Nanobody variants against an ACB domain-containing protein

The target was an ACB domain-containing protein from Ecdysozoa.

Target sequence: MAFEEAADKVKKLKTSPNNDELLELYALYKQGTVGDNNTAKPGMLDMKGKAKWSAWDGKKGTPQAKAKELYIAKVDELVGKYGLQ

Starting nanobody, numbered sequentially along the chain: EVQLVESGGGLVQPGGSLRLSCAASGFSFGGAYNIGWVRRAPGKGEELVARLETLLDQTSYADSVKGRFTISADISKNTAYLQMNSLRVEDTAVYYCARGRLGWRYTAGGFDYWGQGTLVTVSS

This is the structural model for those sequences.
């Protein structure tokens, strides 16, 4: 509930999160929903895929429940920073 | 040079559907951008009706069109789309495709490149 609610709030931010903020949200979301990154690194020409992969890989070792807590906290931070629509 | 070219506008009856296209050159939808459809109706100013954030493929919609409009992109064709269903007379406007940077507000000032616009008229 709180985790899914946080994910919905991201869509309602008044400001588009920047590149780093989006990658952090993505990484915590993947770590929370899937766990440790178990995928092969994308090829050299897939720069967007490499950035996402690396962000998720950097969360390796974080328990899924903890990653969900961190995701919620990050969304709350961004809501405070940007406001909701 | 960055260019956005809209097409697909026209006259349609209430309840009808249209699909707008936005062909891009000078950048790729496979990059990290906000792509928006902004409409301008007489006396109403500009309204961001749909947004696609291309890093994470996230979408959002104005309440006035939620459930009726869908933004999408085909990276292989470097083209964005706005599928407009269940059209109403109040949807009559010039529709612009626009590109913006991440970290910018979701207002017209948050887009740095705009197409020429395509007119959609919803009328009996």
């Amino acid at each position: 509930m709180a985790f899914e609610e946080a994910a919905d709030k991201v869509k309602k931010l008044k400001t588009s999160p920047n590149n780093d903020e989006l990658l952090e949200l993505y990484a915590l979301y993947k770590q929370g929903t899937v766990g440790d990154n178990n995928t092969a690194k994308p090829g050299m020409l897939d720069m967007k895929g490499k950035a996402k992969w690396s962000a998720w890989d950097g969360k390796k070792g974080t328990p899924q429940a903890k990653a969900k807590e961190l995701y919620i906290a990050k969304v709350d931070e961004l809501v405070g920073k940007y406001g909701l629509q | 040079e960055v260019q956005l070219v809209e097409s697909g506008g026209g006259l349609v009856q209430p309840g009808g559907s249209l699909r707008l296209s936005c062909a891009a050159s000078g950048f790729s939808f496979g990059g990290a951008y906000n792509i928006g459809w902004v409409r301008r109706a007489p006396g109403k100013g500009e309204e961001l009706v749909a947004r696609l954030e291309t890093l994470l493929d996230q979408t959002s919609y104005a309440d006035s069109v939620k459930g009726r409009f869908t933004i999408s992109a085909d990276i292989s064709k470097n083209t964005a789309y706005l599928q407009m269903n269940s059209l109403r007379v109040e949807d009559t406007a010039v529709y612009y495709c626009a590109r913006g940077r991440l970290g910018w507000r979701y207002t017209a000032g948050g887009f740095d490149y705009w197409g020429q616009g395509t007119l959609v008229t919803v009328s009996s």

All structures and effects described here were predicted by a structural model, and none was verified by experiment.

The first step changed Leu102 to Ile in the binder's CDR3, where the leucine had rested against target Asn18, Asn19 and Leu22. Predicted affinity fell, and the starting design remained the incumbent, the best design so far. The variant could not be placed reliably on the target. Since the two side chains are the same size, the position of the branch probably mattered.

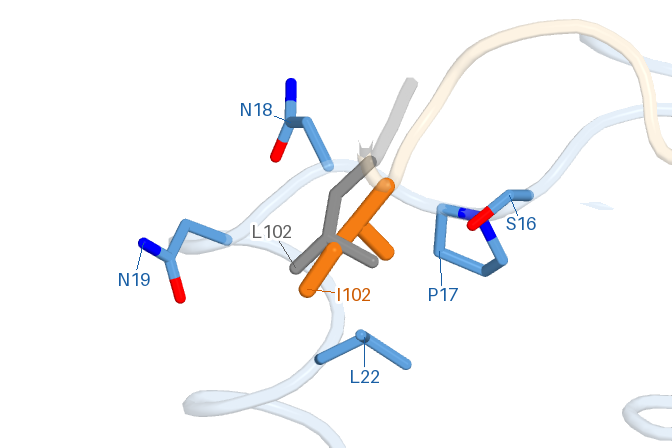
Leu102 to Ile overlaid on the incumbent's pose, with the old side chain gray, the new one orange and target residues including Asn18, Asn19 and Leu22 blue. Throughout, dashed lines are the polar contacts of just the one model drawn; the discussion ignores those that don't recur across predictions.

The second step combined Asn34 to Thr in CDR1 with Tyr106 to Asn in CDR3. Asn34 had hydrogen-bonded to target Ser16, while Tyr106 had lain along the target loop from Leu13 to Ser16, bonding backbone to backbone with Lys14. The pair was computed to be unfavorable and was dropped. No dependable complex emerged, so a lost hydrogen bond and reduced packing on the loop were both possible causes.

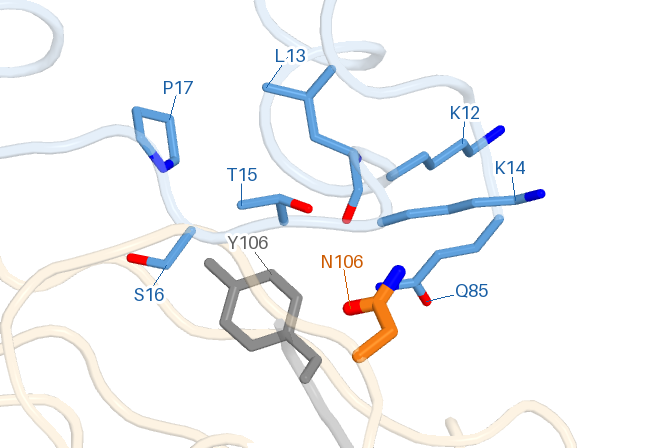
Tyr106 to Asn overlaid on the incumbent's pose, beside target Leu13, Lys14, Thr15 and Ser16.

Next came Leu102 to His and Trp104 to Asn. Leu102 had covered target Asn18, Asn19 and Leu22, and the backbone of Trp104 had hydrogen-bonded to that of target Ser16. Predicted affinity fell, leaving the incumbent in place. The binding geometry was uncertain. A polar ring may have replaced leucine poorly against target Leu22, but its effect could not be separated from the removal of the tryptophan.

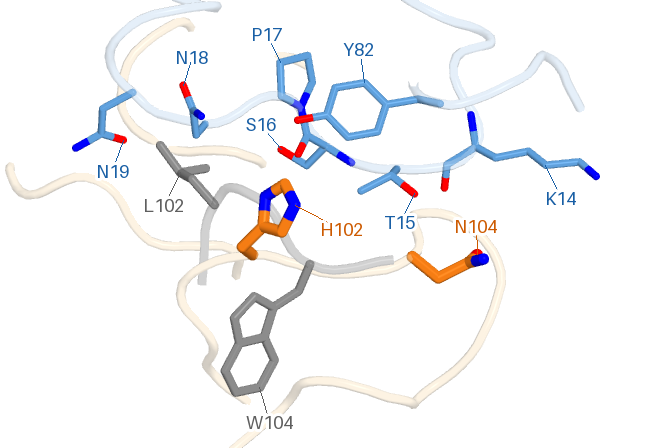
Leu102 to His and Trp104 to Asn, with the target stretch from Lys14 to Asn19.

The fourth step paired Leu56 to Ile in CDR2 with Gly103 to Ser in CDR3. Leu56 had touched target Leu22, Tyr26 and Lys52, and Gly103 had shared a main-chain hydrogen bond with target Ser16. The combination was computed to be unfavorable and was not kept. The model did not settle on a binding mode. Serine might have restricted a turn that glycine adopts easily, or isoleucine might have fitted the target helices less well.

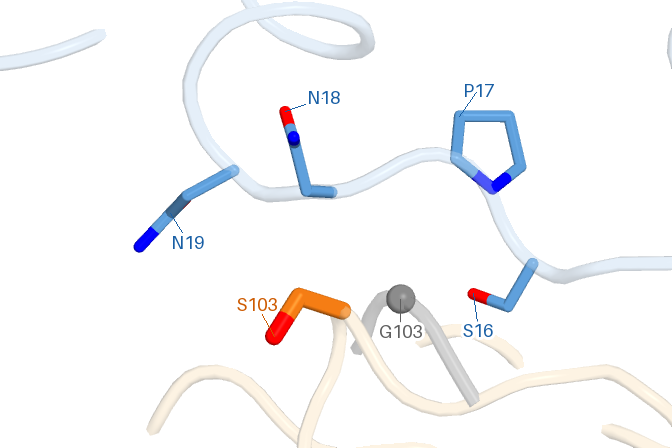
Gly103 to Ser overlaid on the incumbent's pose, near target Ser16, Pro17, Asn18 and Asn19.

The fifth step changed Tyr106 to Val, replacing the ring that had lain across target Leu13 through Ser16. Predicted affinity rose, and this variant became the incumbent. Val106 kept the backbone bond to target Lys14 and the packing on Lys14, Thr15 and Ser16, gave up Leu13, and added a backbone hydrogen bond to Gln85. A compact nonpolar side chain probably sat more comfortably against this loop than a large aromatic one.

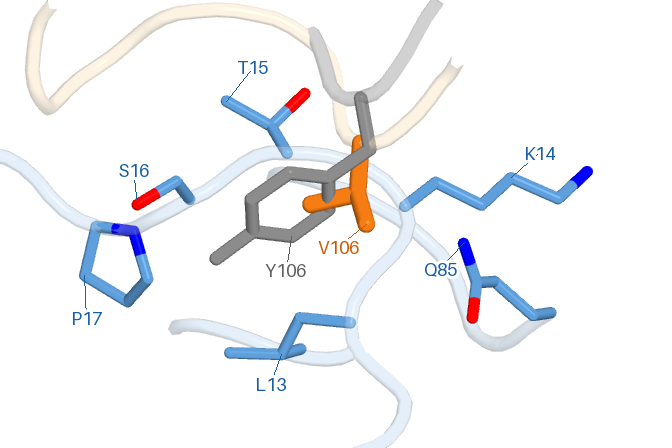
Tyr106 to Val, with target Leu13 through Pro17 and Gln85.

With Val106 carried forward, the sixth step made Glu53 to Asp and Leu55 to Ile in CDR2. Both original residues had contacted target Leu22, and Leu55 had also reached Asn19, Leu23 and Lys48. Predicted affinity fell sharply, and neither change was retained. No trustworthy pose was obtained. Shortening one side chain and reshaping the other may have loosened the packing around target Leu22.

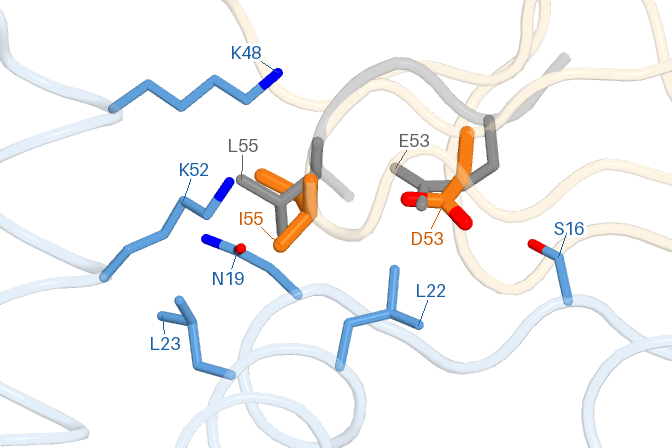
Glu53 to Asp and Leu55 to Ile, near target Asn19, Leu22, Leu23 and Lys48.

The seventh step changed Arg105 to Tyr in CDR3, where the arginine had only grazed target Lys14 and Thr15. This was computed to be strongly unfavorable, so the incumbent stood. The variant had no well-defined placement, and the arginine's faint contacts did not explain so large a loss. It may have helped maintain the shape of CDR3.

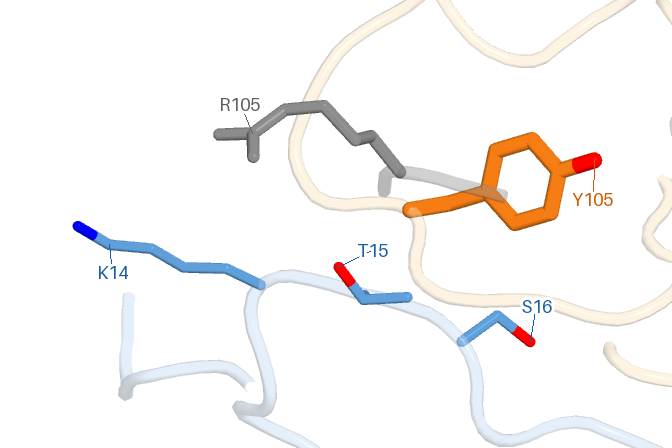
Arg105 to Tyr overlaid on the incumbent's pose, beside target Lys14, Thr15 and Ser16.

The eighth step made Leu55 to Ile alone, at the residue lying among target Asn19, Leu22, Leu23 and Lys48. Predicted affinity fell, and leucine stayed. Ile55 made a backbone hydrogen bond to target Lys52 but packed only against Leu22. Branching next to the backbone apparently kept it from covering the helical surface as leucine had.

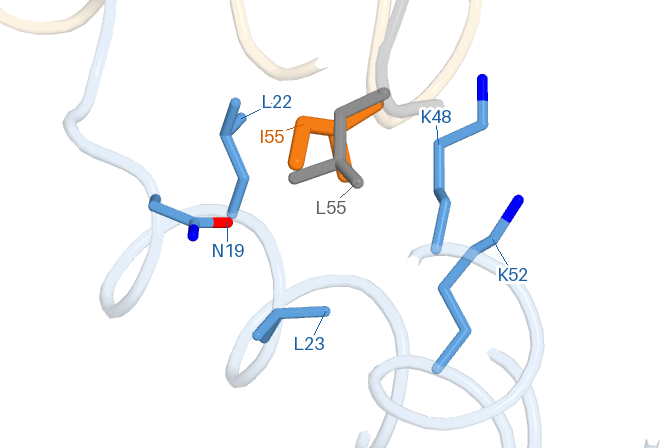
Leu55 to Ile, with target Asn19, Leu22, Leu23, Lys48 and Lys52.

Val106 to Asp followed. The valine had packed along target Lys14, Thr15 and Ser16, with backbone bonds to Lys14 and Gln85. A large fall in predicted affinity left the incumbent unchanged. The new contacts could not be assigned with confidence. Despite the nearby target lysine, stripping water from a carboxylate probably cost too much at a site where valine had packed.

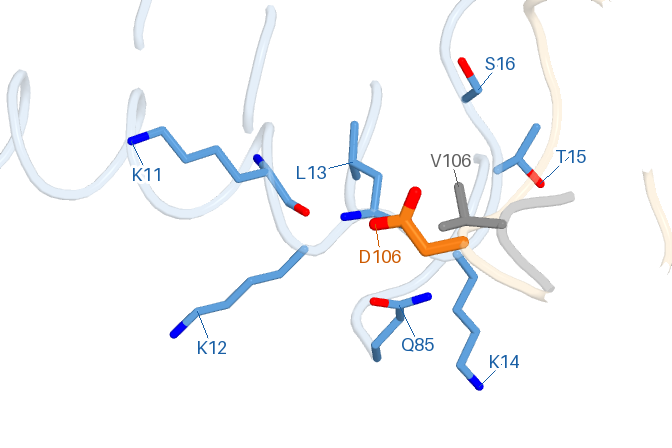
Val106 to Asp overlaid on the incumbent's pose, near target Lys14, Thr15, Ser16 and Gln85.

The tenth step changed Gln58 to Ile in CDR2, where the glutamine had only brushed target Lys11. Predicted affinity rose sharply, giving a new incumbent with both Ile58 and Val106. Ile58 packed against target Lys11, and binder Leu55 gained a backbone hydrogen bond to target Lys52. The hydrocarbon stem of a lysine offers a nonpolar surface, which isoleucine likely used better than glutamine had.

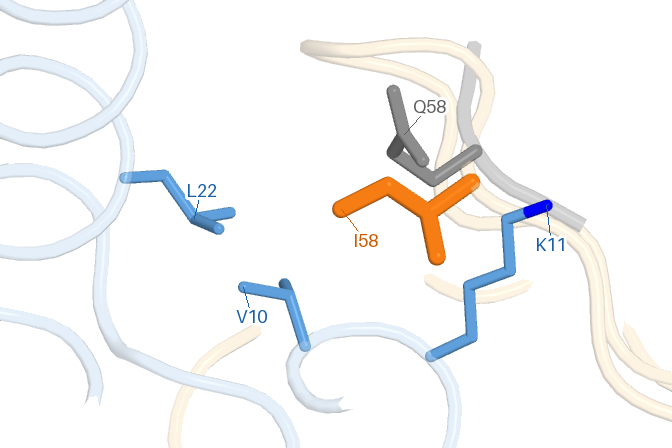
Gln58 to Ile, with target Val10, Lys11 and Leu22.

In the eleventh step, Val106 to Leu lengthened the side chain lying on target Lys14, Thr15 and Ser16. Predicted affinity was essentially unchanged, and valine was retained. Leu106 preserved that packing and the backbone bond to target Lys14 but lacked the bond to Gln85. This suggested that either aliphatic residue suited the loop and that the Gln85 bond was dispensable.

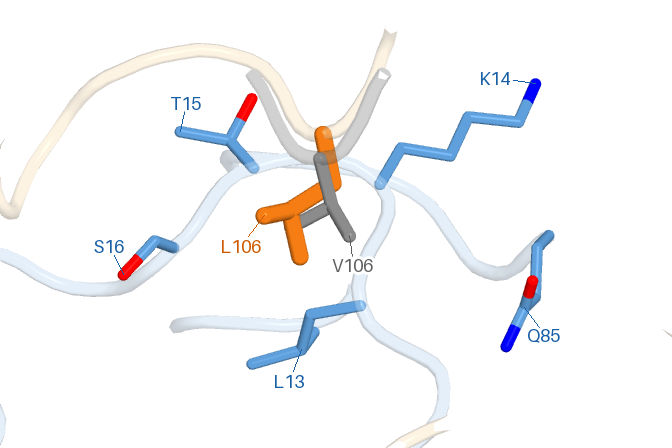
Val106 to Leu, with target Leu13 through Ser16 and Gln85.

The twelfth step joined Gly103 to Asn with Val106 to Trp. Gly103 and Val106 had bonded to the target backbone at Ser16 and Lys14 respectively, and the valine had also packed along that loop. Together the changes were computed to be highly unfavorable and were discarded. The model gave no convincing arrangement of the complex. Added bulk at either position could have disturbed the close backbone pairing.

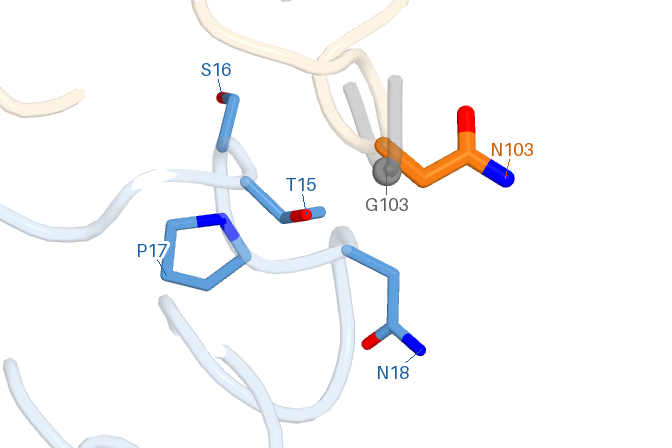
Gly103 to Asn overlaid on the incumbent's pose, beside target Thr15, Ser16, Pro17 and Asn18.

The thirteenth step made Ile58 to Leu and Trp104 to Arg. Ile58 had leaned on target Lys11, and Trp104 had bonded through its backbone to target Ser16. The pair was computed to be favorable, and both changes entered the incumbent. Leu58 made only light contact with target Val10, Lys11 and Leu22, Arg104 kept the Ser16 bond, and binder Arg51 gained a hydrogen bond to the backbone of target Lys11. That new bond may have contributed, but neither change could be credited alone.

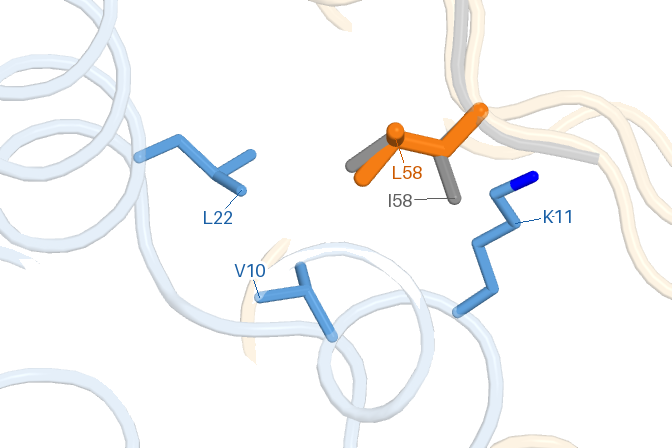
Ile58 to Leu, with target Val10, Lys11 and Leu22.

Arg51 to His and Gly103 to Thr came next, at residues that had bonded to the target backbone at Lys11 and Ser16 respectively. Predicted affinity fell steeply, and the incumbent held. His51 made no lasting contact with the target. Thr103 kept the Ser16 bond and touched target Asn18, while binder Val106 lost its packing on Ser16. Histidine was probably too short to reach Lys11, and threonine may have shifted CDR3, though their shares of the loss were unresolved.

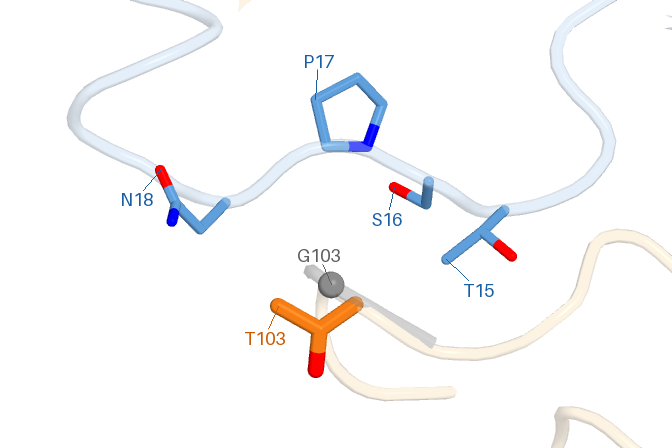
Gly103 to Thr, with target Thr15, Ser16, Pro17 and Asn18.

The fifteenth step changed Leu56 to Tyr, at a residue then resting on target Leu22 and Tyr26. The change was computed to be strongly unfavorable and was set aside. Tyr56 kept those contacts and also reached target Leu23 and Lys52, and binder Leu58 settled against target Val10, but binder Arg51 lost its bond to target Lys11. The larger ring may have displaced CDR2, costing more than the wider packing returned.

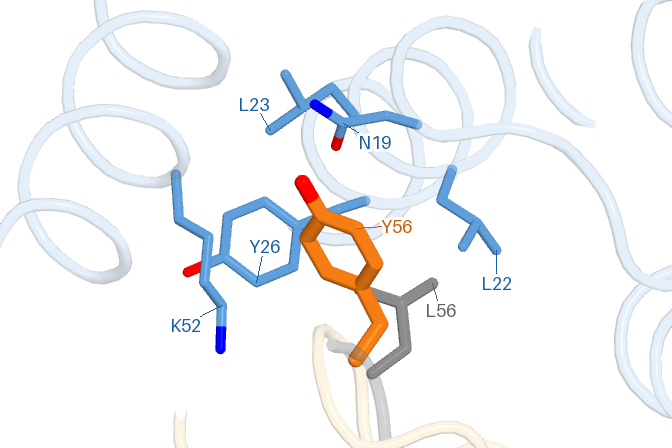
Leu56 to Tyr, with target Asn19, Leu22, Leu23, Tyr26 and Lys52.

The sixteenth step combined Arg51 to Lys with Leu55 to Tyr. Arg51 had bonded to the backbone of target Lys11, while Leu55 had packed among target Leu22, Leu23, Lys48 and Lys52 and made a backbone bond to Lys52. Predicted affinity fell by a wide margin, and the pair was not adopted. The variant's position on the target was unclear. Lysine may have failed to reproduce arginine's bonding geometry, or tyrosine may have crowded the helices.

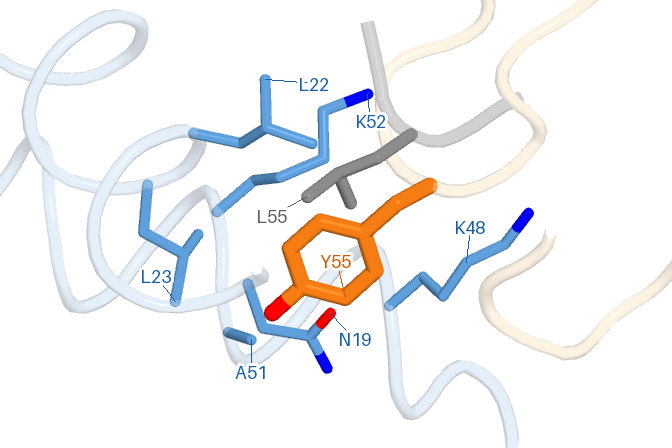
Leu55 to Tyr, near target Leu22, Leu23, Lys48, Ala51 and Lys52.

The best design overall was the incumbent from the thirteenth step: EVQLVESGGGLVQPGGSLRLSCAASGFSFGGAYNIGWVRRAPGKGEELVARLETLLDLTSYADSVKGRFTISADISKNTAYLQMNSLRVEDTAVYYCARGRLGRRVTAGGFDYWGQGTLVTVSS

It differed from the start by Gln58 to Leu, Trp104 to Arg and Tyr106 to Val. Its predicted affinity was far higher, and its interface was modelled with confidence.

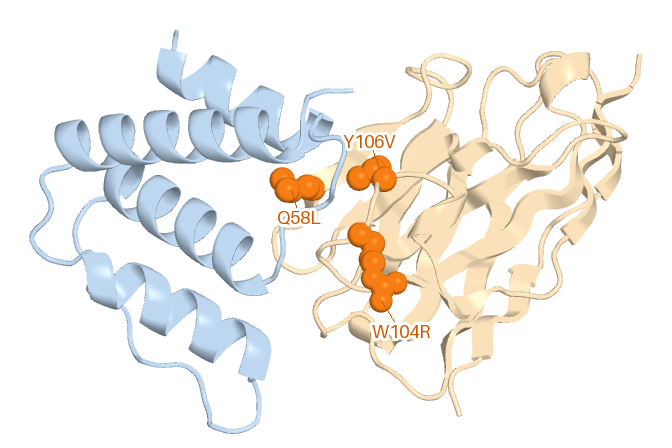
The whole final complex, with the target pale blue, the binder pale orange and the changed side chains Leu58, Arg104 and Val106 as orange spheres.

Taken together, the predictions favored a binder that covered the helical surface around target Leu22 with leucines at positions 55, 56 and 102, supported by binder Glu53 and a backbone bond from binder Thr54 to target Lys48. Shape appeared to matter as much as hydrophobicity, since isoleucine at 55 or 102 and tyrosine at 56 each lowered predicted affinity alone. Near target Lys11, the predictions favored an aliphatic residue over glutamine at binder position 58, with Arg51 reaching the target backbone, although that arginine was only ever replaced alongside another change.

Along the target loop from Lys14 to Ser16, the favored design made backbone hydrogen bonds through binder positions 103, 104 and 106, with Asn34 also bonding to Ser16. Position 106 did best with valine or leucine, less well with tyrosine and poorly with aspartate, while 104 kept its bond as either tryptophan or arginine. The predictions also argued against tyrosine in place of Arg105 and, more tentatively, against adding a side chain at Gly103, whose replacements were all unfavorable but all tested in pairs.